# Reading a Mixed Greasy and Charged Surface on a TIR Domain

The target is a TIR domain-containing protein from Burkholderiales. The site poses a chemical problem: it is greasy and charged at once. Aromatic residues such as Phe8, Phe10, Trp37, Trp51 and Trp75 offer broad nonpolar surface, while Arg21, Asp34, Glu79 and Glu145 sit among them and call for partners of the right charge. A binder has to satisfy both kinds of neighbor.

Target sequence: MTRAFYSFHFDNDVARAGQVRNMGVVDGDQVVDDNSWEKVKRAGDHAIQTWIDDQMARCDVVIVLVGSQTASRKWINYEICRAWDTYKPVFGIRIHGLKNFQGLTSQMGENPFDKLTVGNAPMSNYVPLRMPNGLDSKGIYADIERNIQNWIRSAPARSRG

The binder is a minibinder of 81 residues. Its strands cover one part of the site, and its C-terminal tail, from Ser75 to Gln81, runs over another.

Starting design: MDPRVLRLFEEILREYGADNILGVEYFPLEEPDGVVRYIFNILYRDPRGNPVLLSIVFRVRGDDIRVILKRRVESIRALLQ

Folding the sequences together gives this model.
Amino acid sequence: MTRAFYSFHFDNDVARAGQVRNMGVVDGDQVVDDNSWEKVKRAGDHAIQTWIDDQMARCDVVIVLVGSQTASRKWINYEICRAWDTYKPVFGIRIHGLKNFQGLTSQMGENPFDKLTVGNAPMSNYVPLRMPNGLDSKGIYADIERNIQNWIRSAPARSRG
Amino acid sequence: MDPRVLRLFEEILREYGADNILGVEYFPLEEPDGVVRYIFNILYRDPRGNPVLLSIVFRVRGDDIRVILKRRVESIRALLQ
Repeated sequence: MTRAFYSFHFDNDVARAGQVRNMGVVDGDQVVDDNSWEKVKRAGDHAIQTWIDDQMARCDVVIVLVGSQTASRKWINYEICRAWDTYKPVFGIRIHGLKNFQGLTSQMGENPFDKLTVGNAPMSNYVPLRMPNGLDSKGIYADIERNIQNWIRSAPARSRG
Repeated sequence: MDPRVLRLFEEILREYGADNILGVEYFPLEEPDGVVRYIFNILYRDPRGNPVLLSIVFRVRGDDIRVILKRRVESIRALLQ
């Protein structure tokens, strides 16, 4: 069973992320108990980076769930760069066609991999952002579910050398 | 909606205390051979104020109903914005 680290913008996309995370891909994220949460809240950026590094190290793939406001977010950028720099497979899935808790889809956002570089080129030259096909949100859900294992198998990692 | 699924969903919500529901989504997915999956995602706030995502999937084939329930505390992900 593949363990995945999901990177997403909580406020905009938690409902959409919940839909994807329940598609039978084993979630590599650990549930942090309430005491660990209070410790992370107080300890600042270093504690957050350490937590991300530890959780990501336990996963086989990093999946960026891209909604309307995902690109250029500080911690999403950290997660993408950390995945790449540690040779972890990474790719994105556009999820704006899934509904939020108000039953609304959103607009297609920027590609976060366009905003990051590998050498002198955009990271999007190397890391794919998948666009699900569907006429409505149910169709988009079904398309993600149908393809996600293939997308995971195809996910690129930084080349050694 | 299958009335058995609705009844089971309501029973589960009572166990989790529906007073703090921040959002609910629901949709059915029809599959071959008469299987239907009813997928519910519920965001609620626990007594400490932490956002919790509860995911309930009912898989129905005739008289057979299987329930998959996952609960995730999302307080850390909420911080990572």

All structures and all binding effects described here are computed predictions; none has been measured. Each mutant is compared with the working design, the best version found up to that point.

## 1. Ile76 to Leu with Gln81 to Arg

This mutant carries two mutations in the C-terminal tail, Ile76 to Leu and Gln81 to Arg. Predicted affinity decreases, so the working design remains the starting one.

In the working design, the binder's Ile76 packs against the target's Val32, Trp37, Val40 and Trp51. Leu76 keeps no lasting contact with the target. At the chain's end, Gln81 hydrogen-bonds to the target's Asp11, including its backbone. Arg81 gives that up for a salt bridge with the target's Glu79, packing on Phe8 and a hydrogen bond from its own backbone to His9.

The whole binder also shifts, and its Glu25 and Phe27 lose their packing on the target's Gln19. The likely cost is the nonpolar contact lost at position 76, but with two mutations and a shifted pose, neither change can be blamed alone.

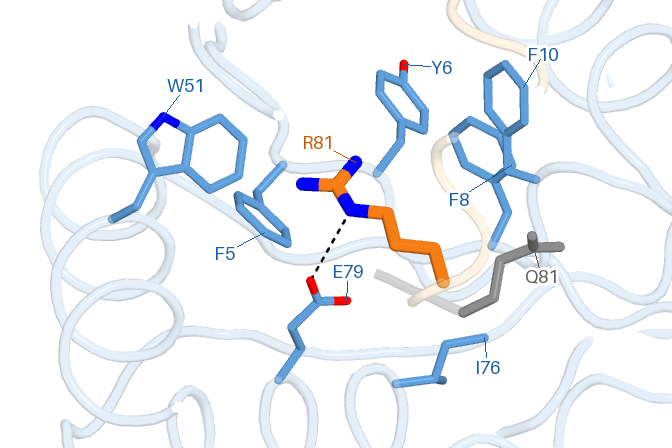
Gln81 to Arg in the binder, with the old side chain in gray, the new one in orange and target residues including Phe8 and Glu79 in blue. In every panel, a dashed line is a polar contact in that particular model; some don't hold up in repeat predictions, and the text doesn't count them.

## 2. Arg77 to Asp

The next mutant changes one tail residue, Arg77 to Asp. Predicted affinity drops sharply, and the working design stays as it is.

The binder's Arg77 is busy: it forms a salt bridge with the target's Glu79, packs on Phe8 and Phe10, and hydrogen-bonds to the backbone of Tyr6 and Phe8. With Asp77, the prediction no longer places the binder reliably, so there are no new contacts to interpret.

A plausible reason is charge. The mutation puts a negative side chain where a positive one had been paired with the target's negative Glu79.

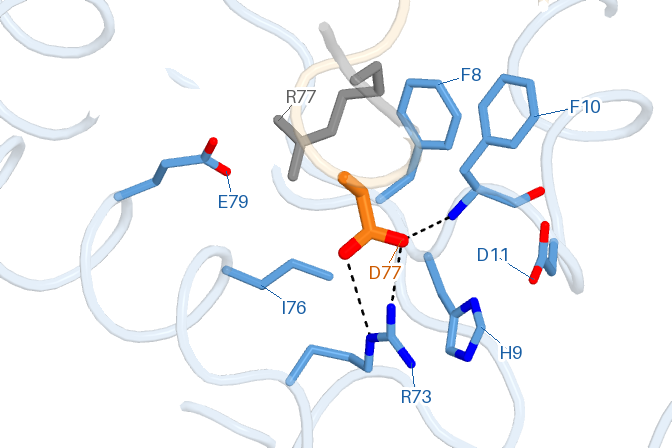
Arg77 to Asp in the binder, near the target's Phe8, Phe10 and Glu79.

## 3. Ala78 to Met with Leu79 to Pro

Here two adjacent tail residues change together, Ala78 to Met and Leu79 to Pro. Predicted affinity falls by a large margin, and neither mutation is carried forward.

Before the change, the binder's Ala78 packs on the target's Phe10, and Leu79 packs on Trp37. Afterward, the binder has no dependable predicted position on the target. Met is much larger than Ala, and Pro is more rigid than Leu, so either could plausibly upset the tail. This mutant cannot separate the two.

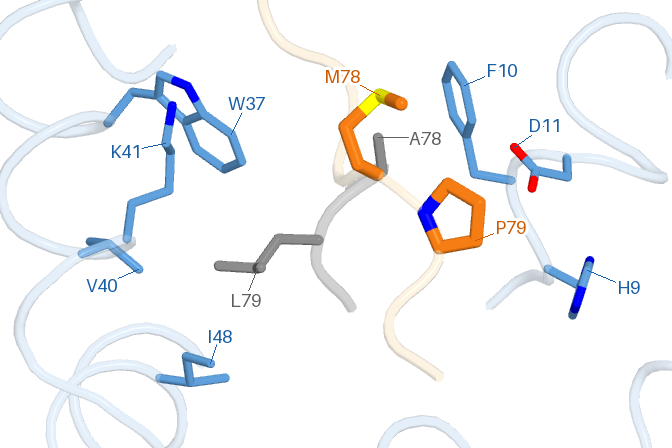
Ala78 to Met and Leu79 to Pro in the binder, laid onto the earlier design's pose, near the target's Phe10 and Trp37.

## 4. Ile76 to Phe

This mutant returns to position 76 with a single mutation, Ile76 to Phe. Predicted affinity increases, and Phe76 becomes part of the working design.

The binder's Ile76 touches the target's Val32, Trp37, Val40 and Trp51. Phe76 keeps the last three and loses Val32, so a simple tally of contacts at this position would not foretell the gain. Elsewhere, the backbone of Pro28 gains a hydrogen bond to the target's Lys138, and Leu43 gains packing on Phe10. Less helpfully, Glu31 now lies near the target's Glu145, which has the same charge.

The likely advantage is the larger, aromatic side chain, which suits a patch containing two tryptophans.

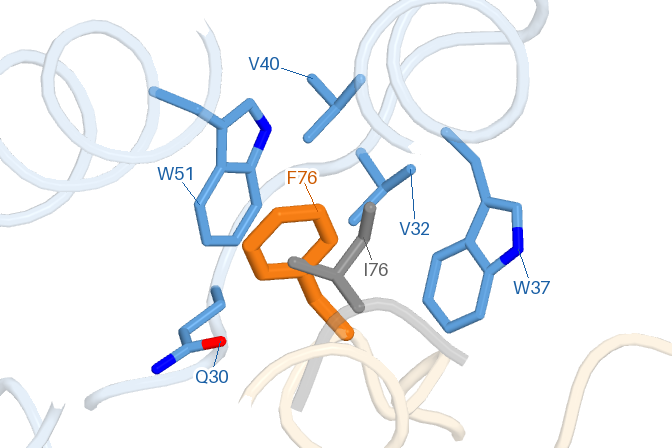
Ile76 to Phe in the binder, near the target's Val32, Trp37, Val40 and Trp51.

## 5. Ala78 to Glu

Position 78 is tested by itself in this mutant, with Ala78 changed to Glu. The result is a large decrease in predicted affinity, and Ala78 stays in the working design.

The binder's Ala78 is a small nonpolar residue resting against the target's Phe10. Once Glu replaces it, the binder can no longer be positioned with confidence. Glu is both bulkier and charged, and at least one of those properties probably does not suit this spot beside a nonpolar ring. Which one matters is not clear from this mutant.

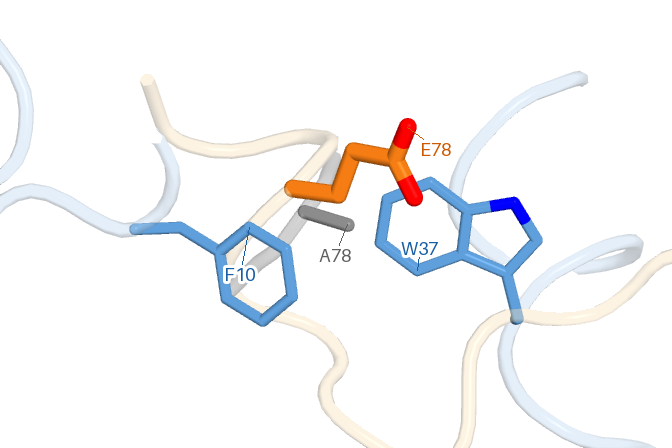
Ala78 to Glu in the binder, near the target's Phe10 and Trp37.

## 6. Phe76 to Arg

The mutation is Phe76 to Arg, which replaces an aromatic side chain with a long, positively charged one. Predicted affinity decreases strongly, so Phe76 is retained.

The binder's Phe76 packs on the target's Trp37, Val40 and Trp51; Arg76 holds on to Trp37 alone. The pose shifts as well. Pro28 loses its backbone hydrogen bond to the target's Lys138, Leu43 leaves Phe10, and Asn50 leaves Trp37. New contacts from Leu53 to the target's Phe101 and from Ser55 to Asn22 do not make up for this in the prediction.

The charge is the likely problem, since this part of the target offers mainly nonpolar surface.

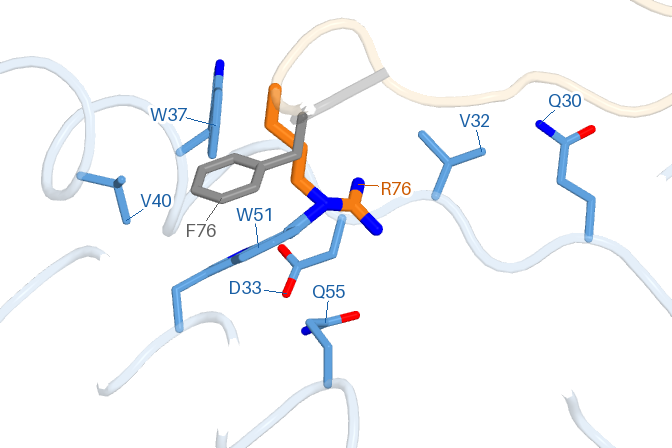
Phe76 to Arg in the binder, near the target's Trp37, Val40 and Trp51.

## 7. Asn50 to His

This mutant moves to the third strand, with Asn50 changed to His. Predicted affinity is essentially unchanged, and the working design keeps Asn50.

The binder's Asn50 both packs on the target's Trp37 and hydrogen-bonds to it. His50 keeps the packing but not the hydrogen bond. Meanwhile, the binder's Ser55 gains a hydrogen bond to the target's Asn22. The retained packing may be enough to hold the prediction level, which would make the hydrogen bond at position 50 dispensable.

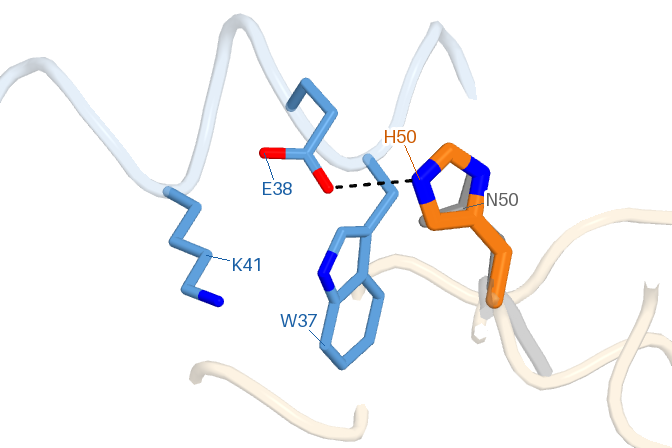
Asn50 to His in the binder, near the target's Trp37, Glu38 and Lys41.

## 8. Phe76 to Leu

Another mutant at position 76 changes Phe76 to Leu. Predicted affinity decreases, and Phe76 stays.

The binder's Leu76 still packs on the target's Trp37 and Trp51 but loses Val40. Nearby, Arg77 gains a hydrogen bond to the backbone of the target's Tyr6, which does not rescue the mutant. Leu is nonpolar, so greasiness alone does not seem to be enough here. The aromatic ring of Phe probably adds something that Leu cannot.

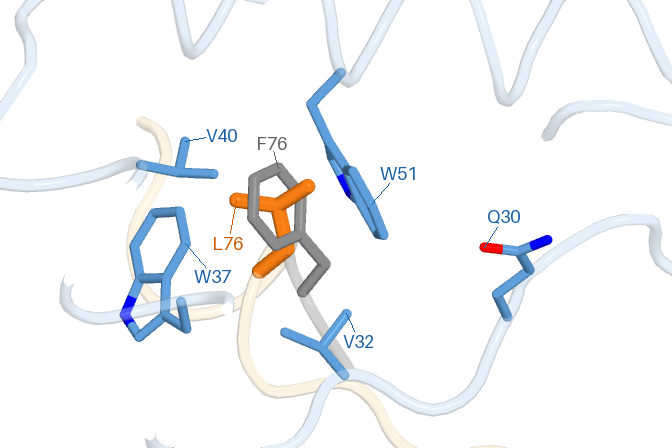
Phe76 to Leu in the binder, near the target's Trp37, Val40 and Trp51.

## 9. Phe76 to Thr

The same position now receives a smaller, more polar residue: Phe76 to Thr. This time predicted affinity falls steeply, and the mutation is not kept.

The binder's Thr76 touches the target's Trp37 and Trp51, the same two residues that Leu76 reached, yet the predicted loss is greater. Two other binder residues, Asn50 and Pro51, also lose their packing on Trp37. Leu80 gains contact with that tryptophan and Ser55 gains a hydrogen bond to Asn22, while Arg71 comes close to the target's like-charged Arg21.

The likely reason is that Thr is too small and too polar to replace Phe against this nonpolar patch.

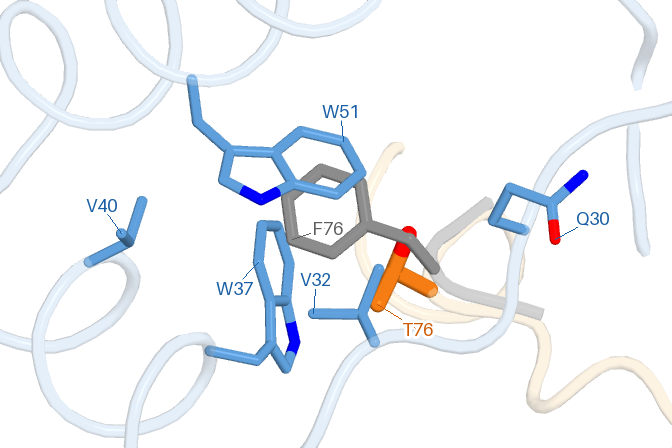
Phe76 to Thr in the binder, near the target's Trp37, Val40 and Trp51.

## 10. Ala78 to Ile

Position 78 changes again, this time from Ala to the nonpolar Ile. Predicted affinity decreases greatly, and Ala78 remains in place.

As before, the binder's Ala78 rests on the target's Phe10, and the mutant has no trustworthy predicted placement. Ile carries no charge, so charge cannot be the whole story at this position. Size is the simpler inference: Met, Glu and Ile are all larger than Ala, and every mutant containing one of them fares badly, though Met came together with a second mutation.

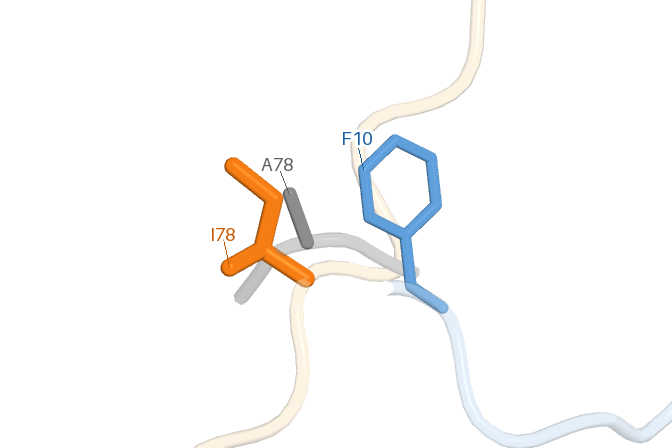
Ala78 to Ile in the binder, near the target's Phe10.

## 11. Glu25 to Gln with Asn50 to His

This mutant combines Glu25 to Gln on the first strand with Asn50 to His on the third. Predicted affinity increases, and both mutations enter the working design.

The binder's Glu25 already hydrogen-bonds to the target's Gln19 and packs on Gln19 and Phe101. Gln25 preserves all of that and adds hydrogen bonds to the backbone of the target's Lys99 and Asn100. His50 keeps its packing on Trp37 without the hydrogen bond that Asn50 made. Farther away, Arg48 gains a salt bridge with the target's Asp34, and Glu31 is no longer close to Glu145.

Because Asn50 to His made no real difference alone, the gain probably depends on Gln25, whose neutral side chain finds extra polar partners. Gln25 has not been tested alone, so a joint effect remains possible.

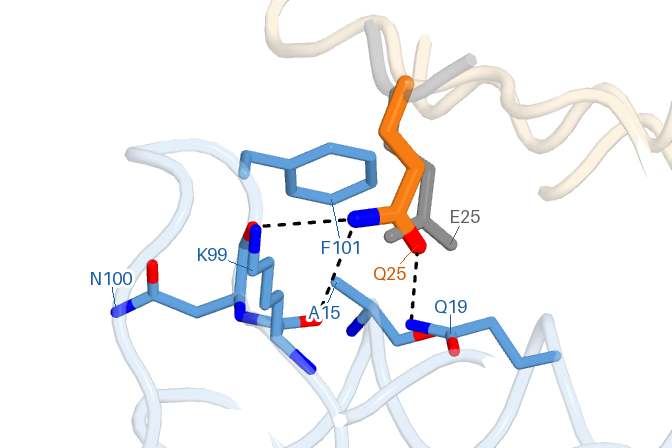
Glu25 to Gln in the binder, near the target's Gln19, Lys99, Asn100 and Phe101.

## 12. Ile56 to Leu with Leu69 to Ala

Two nonpolar residues change here: Ile56 to Leu on the third strand and Leu69 to Ala on the fourth. Predicted affinity decreases, and both original residues stay.

The binder's residue 56 makes only marginal contact with the target's Asn22, whether it is Ile or Leu. Leu69 packs on that same Asn22, whereas Ala69 has no stable contact. Ile39 also loses Asn22, and Leu80 loses the target's Ile52. Trimming Leu69 to the smaller Ala is the more visible loss, but the pair was tested together, so the cause stays open.

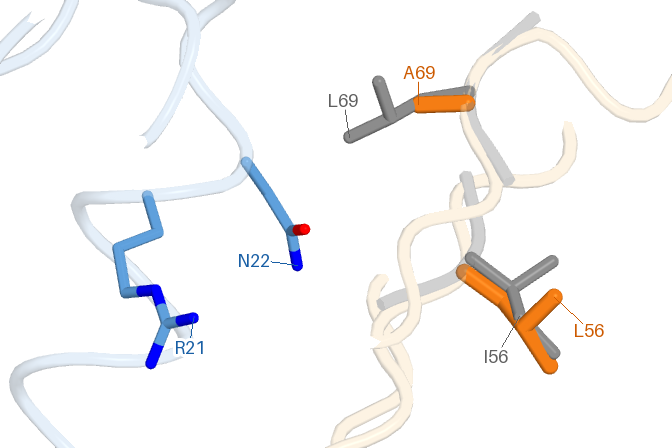
Ile56 to Leu and Leu69 to Ala in the binder, near the target's Arg21 and Asn22.

## 13. Ile39 to Phe

On the second strand, Ile39 becomes Phe. Predicted affinity decreases, and the working design keeps Ile39.

The binder's Ile39 packs on both Asn22 and Tyr141 of the target; Phe39 packs only on Tyr141. Its neighbors suffer too. Gln25 loses its packing on the target's Gln19, while Phe27 and Leu29 lose theirs on Lys138. The larger side chain probably disturbs an arrangement that the smaller Ile allows.

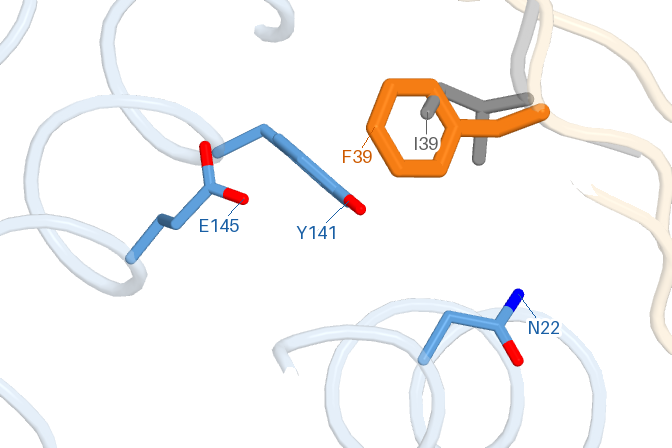
Ile39 to Phe in the binder, near the target's Asn22, Tyr141 and Glu145.

## 14. Ile42 to Met

Also on the second strand, Ile42 changes to Met. Predicted affinity increases, and Met42 joins the working design.

The contacts do not explain this result. The binder's Ile42 only grazes the target's Phe101, and Met42 has no lasting contact at all. Phe27 even loses its packing on the target's Lys138. Any benefit may come from within the binder, but nothing in the interface shows that.

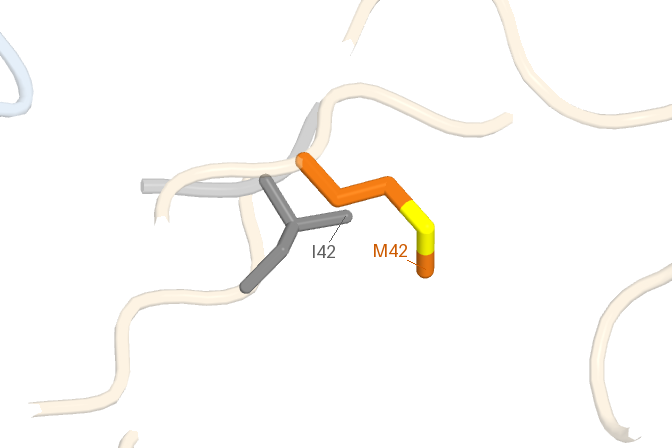
Ile42 to Met in the binder, with no target residue close enough to be drawn.

## 15. Leu80 to Tyr

Near the end of the tail, Leu80 changes to Tyr. Predicted affinity stays about the same, so Leu80 is kept.

The binder's Leu80 packs on the target's Ile48, Ile52 and Trp75. Tyr80 retains these contacts, adds packing on Trp51 and forms a hydrogen bond to Glu79. Against that, the binder's Phe76 loses contact with the target's Val32. The gains and the loss may roughly cancel; in any case, more contacts at one position do not produce a better prediction here.

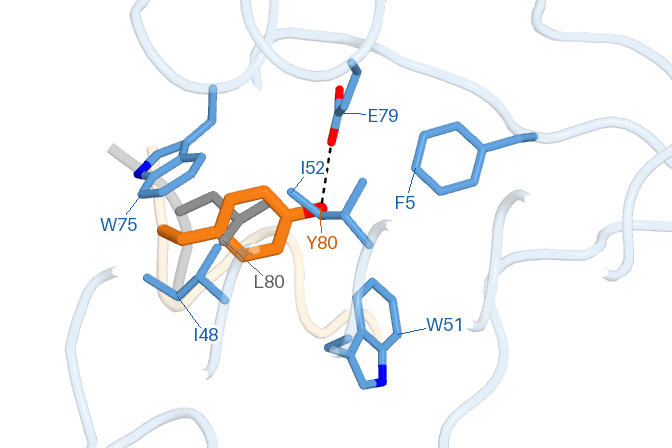
Leu80 to Tyr in the binder, near the target's Ile48, Trp51, Ile52, Trp75 and Glu79.

## 16. Arg71 to Trp

On the fourth strand, Arg71 changes to Trp. Predicted affinity decreases, and Arg71 remains.

The binder's Arg71 forms a salt bridge with the target's Asp27 and hydrogen-bonds to the backbone of Arg21, despite lying close to that residue's like charge. Trp71 packs on Arg21 but makes neither polar contact. The loss of the positive charge that pairs with Asp27 is the likely reason for the decline.

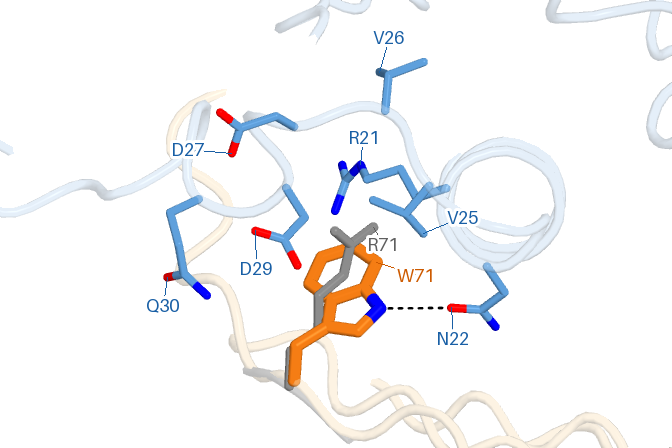
Arg71 to Trp in the binder, near the target's Arg21 and Asp27.

## The design that comes out on top

The best design is the working design after Ile42 to Met. It differs from the start by four mutations: Glu25 to Gln, Ile42 to Met, Asn50 to His and Ile76 to Phe. Its predicted affinity is far higher than that of the starting design, and its placement on the target is predicted with confidence.

Final design: MDPRVLRLFEEILREYGADNILGVQYFPLEEPDGVVRYIFNMLYRDPRGHPVLLSIVFRVRGDDIRVILKRRVESFRALLQ

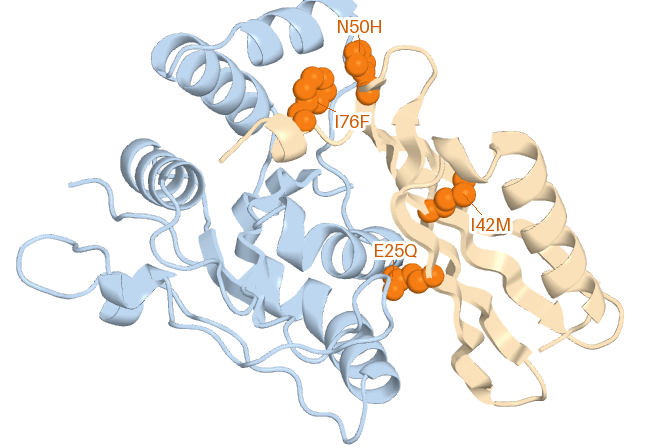
The whole final complex, with the target in pale blue, the binder in pale orange and the side chains that differ from the start as orange spheres.

## What this target wants from a binder

The predictions favor a tail that fits the target's nonpolar patch closely. Position 76 is the best-tested part of it. Phe is preferred against Val32, Trp37, Val40 and Trp51, while Ile and Leu are weaker, and Thr and Arg are much weaker. The pattern points to a large aromatic side chain, and away from small polar or charged ones.

Beside it, position 78 should stay small. Ala is favored next to the target's Phe10, and every larger replacement tried coincides with a large predicted loss. Position 77 favors the positive Arg, which pairs with Glu79; the negative Asp is best avoided. Leu79 looks worth keeping for its contact with Trp37, although Pro was tested there only alongside a change at 78. Position 80 accepts either Leu or Tyr.

On the strands, the predictions favor Arg71, which pairs with Asp27, and Ile39 over the bulkier Phe. Gln25 appears useful for reaching Gln19 and the backbone of Lys99 and Asn100, though its gain arrived with His50. Position 50 itself tolerates Asn or His against Trp37. Leu69 probably helps by covering Asn22, but its replacement was never separated from the one at position 56. Met42 is favored for reasons the interface does not reveal.

Other modelled contacts, such as Arg37 with Glu145 and Arg48 with Asp34, fit the same logic of opposite charges but were not tested by mutation. Overall, the predictions favor an aromatic side chain at the tryptophan patch, a small residue at Phe10 and positive charges facing the target's acids.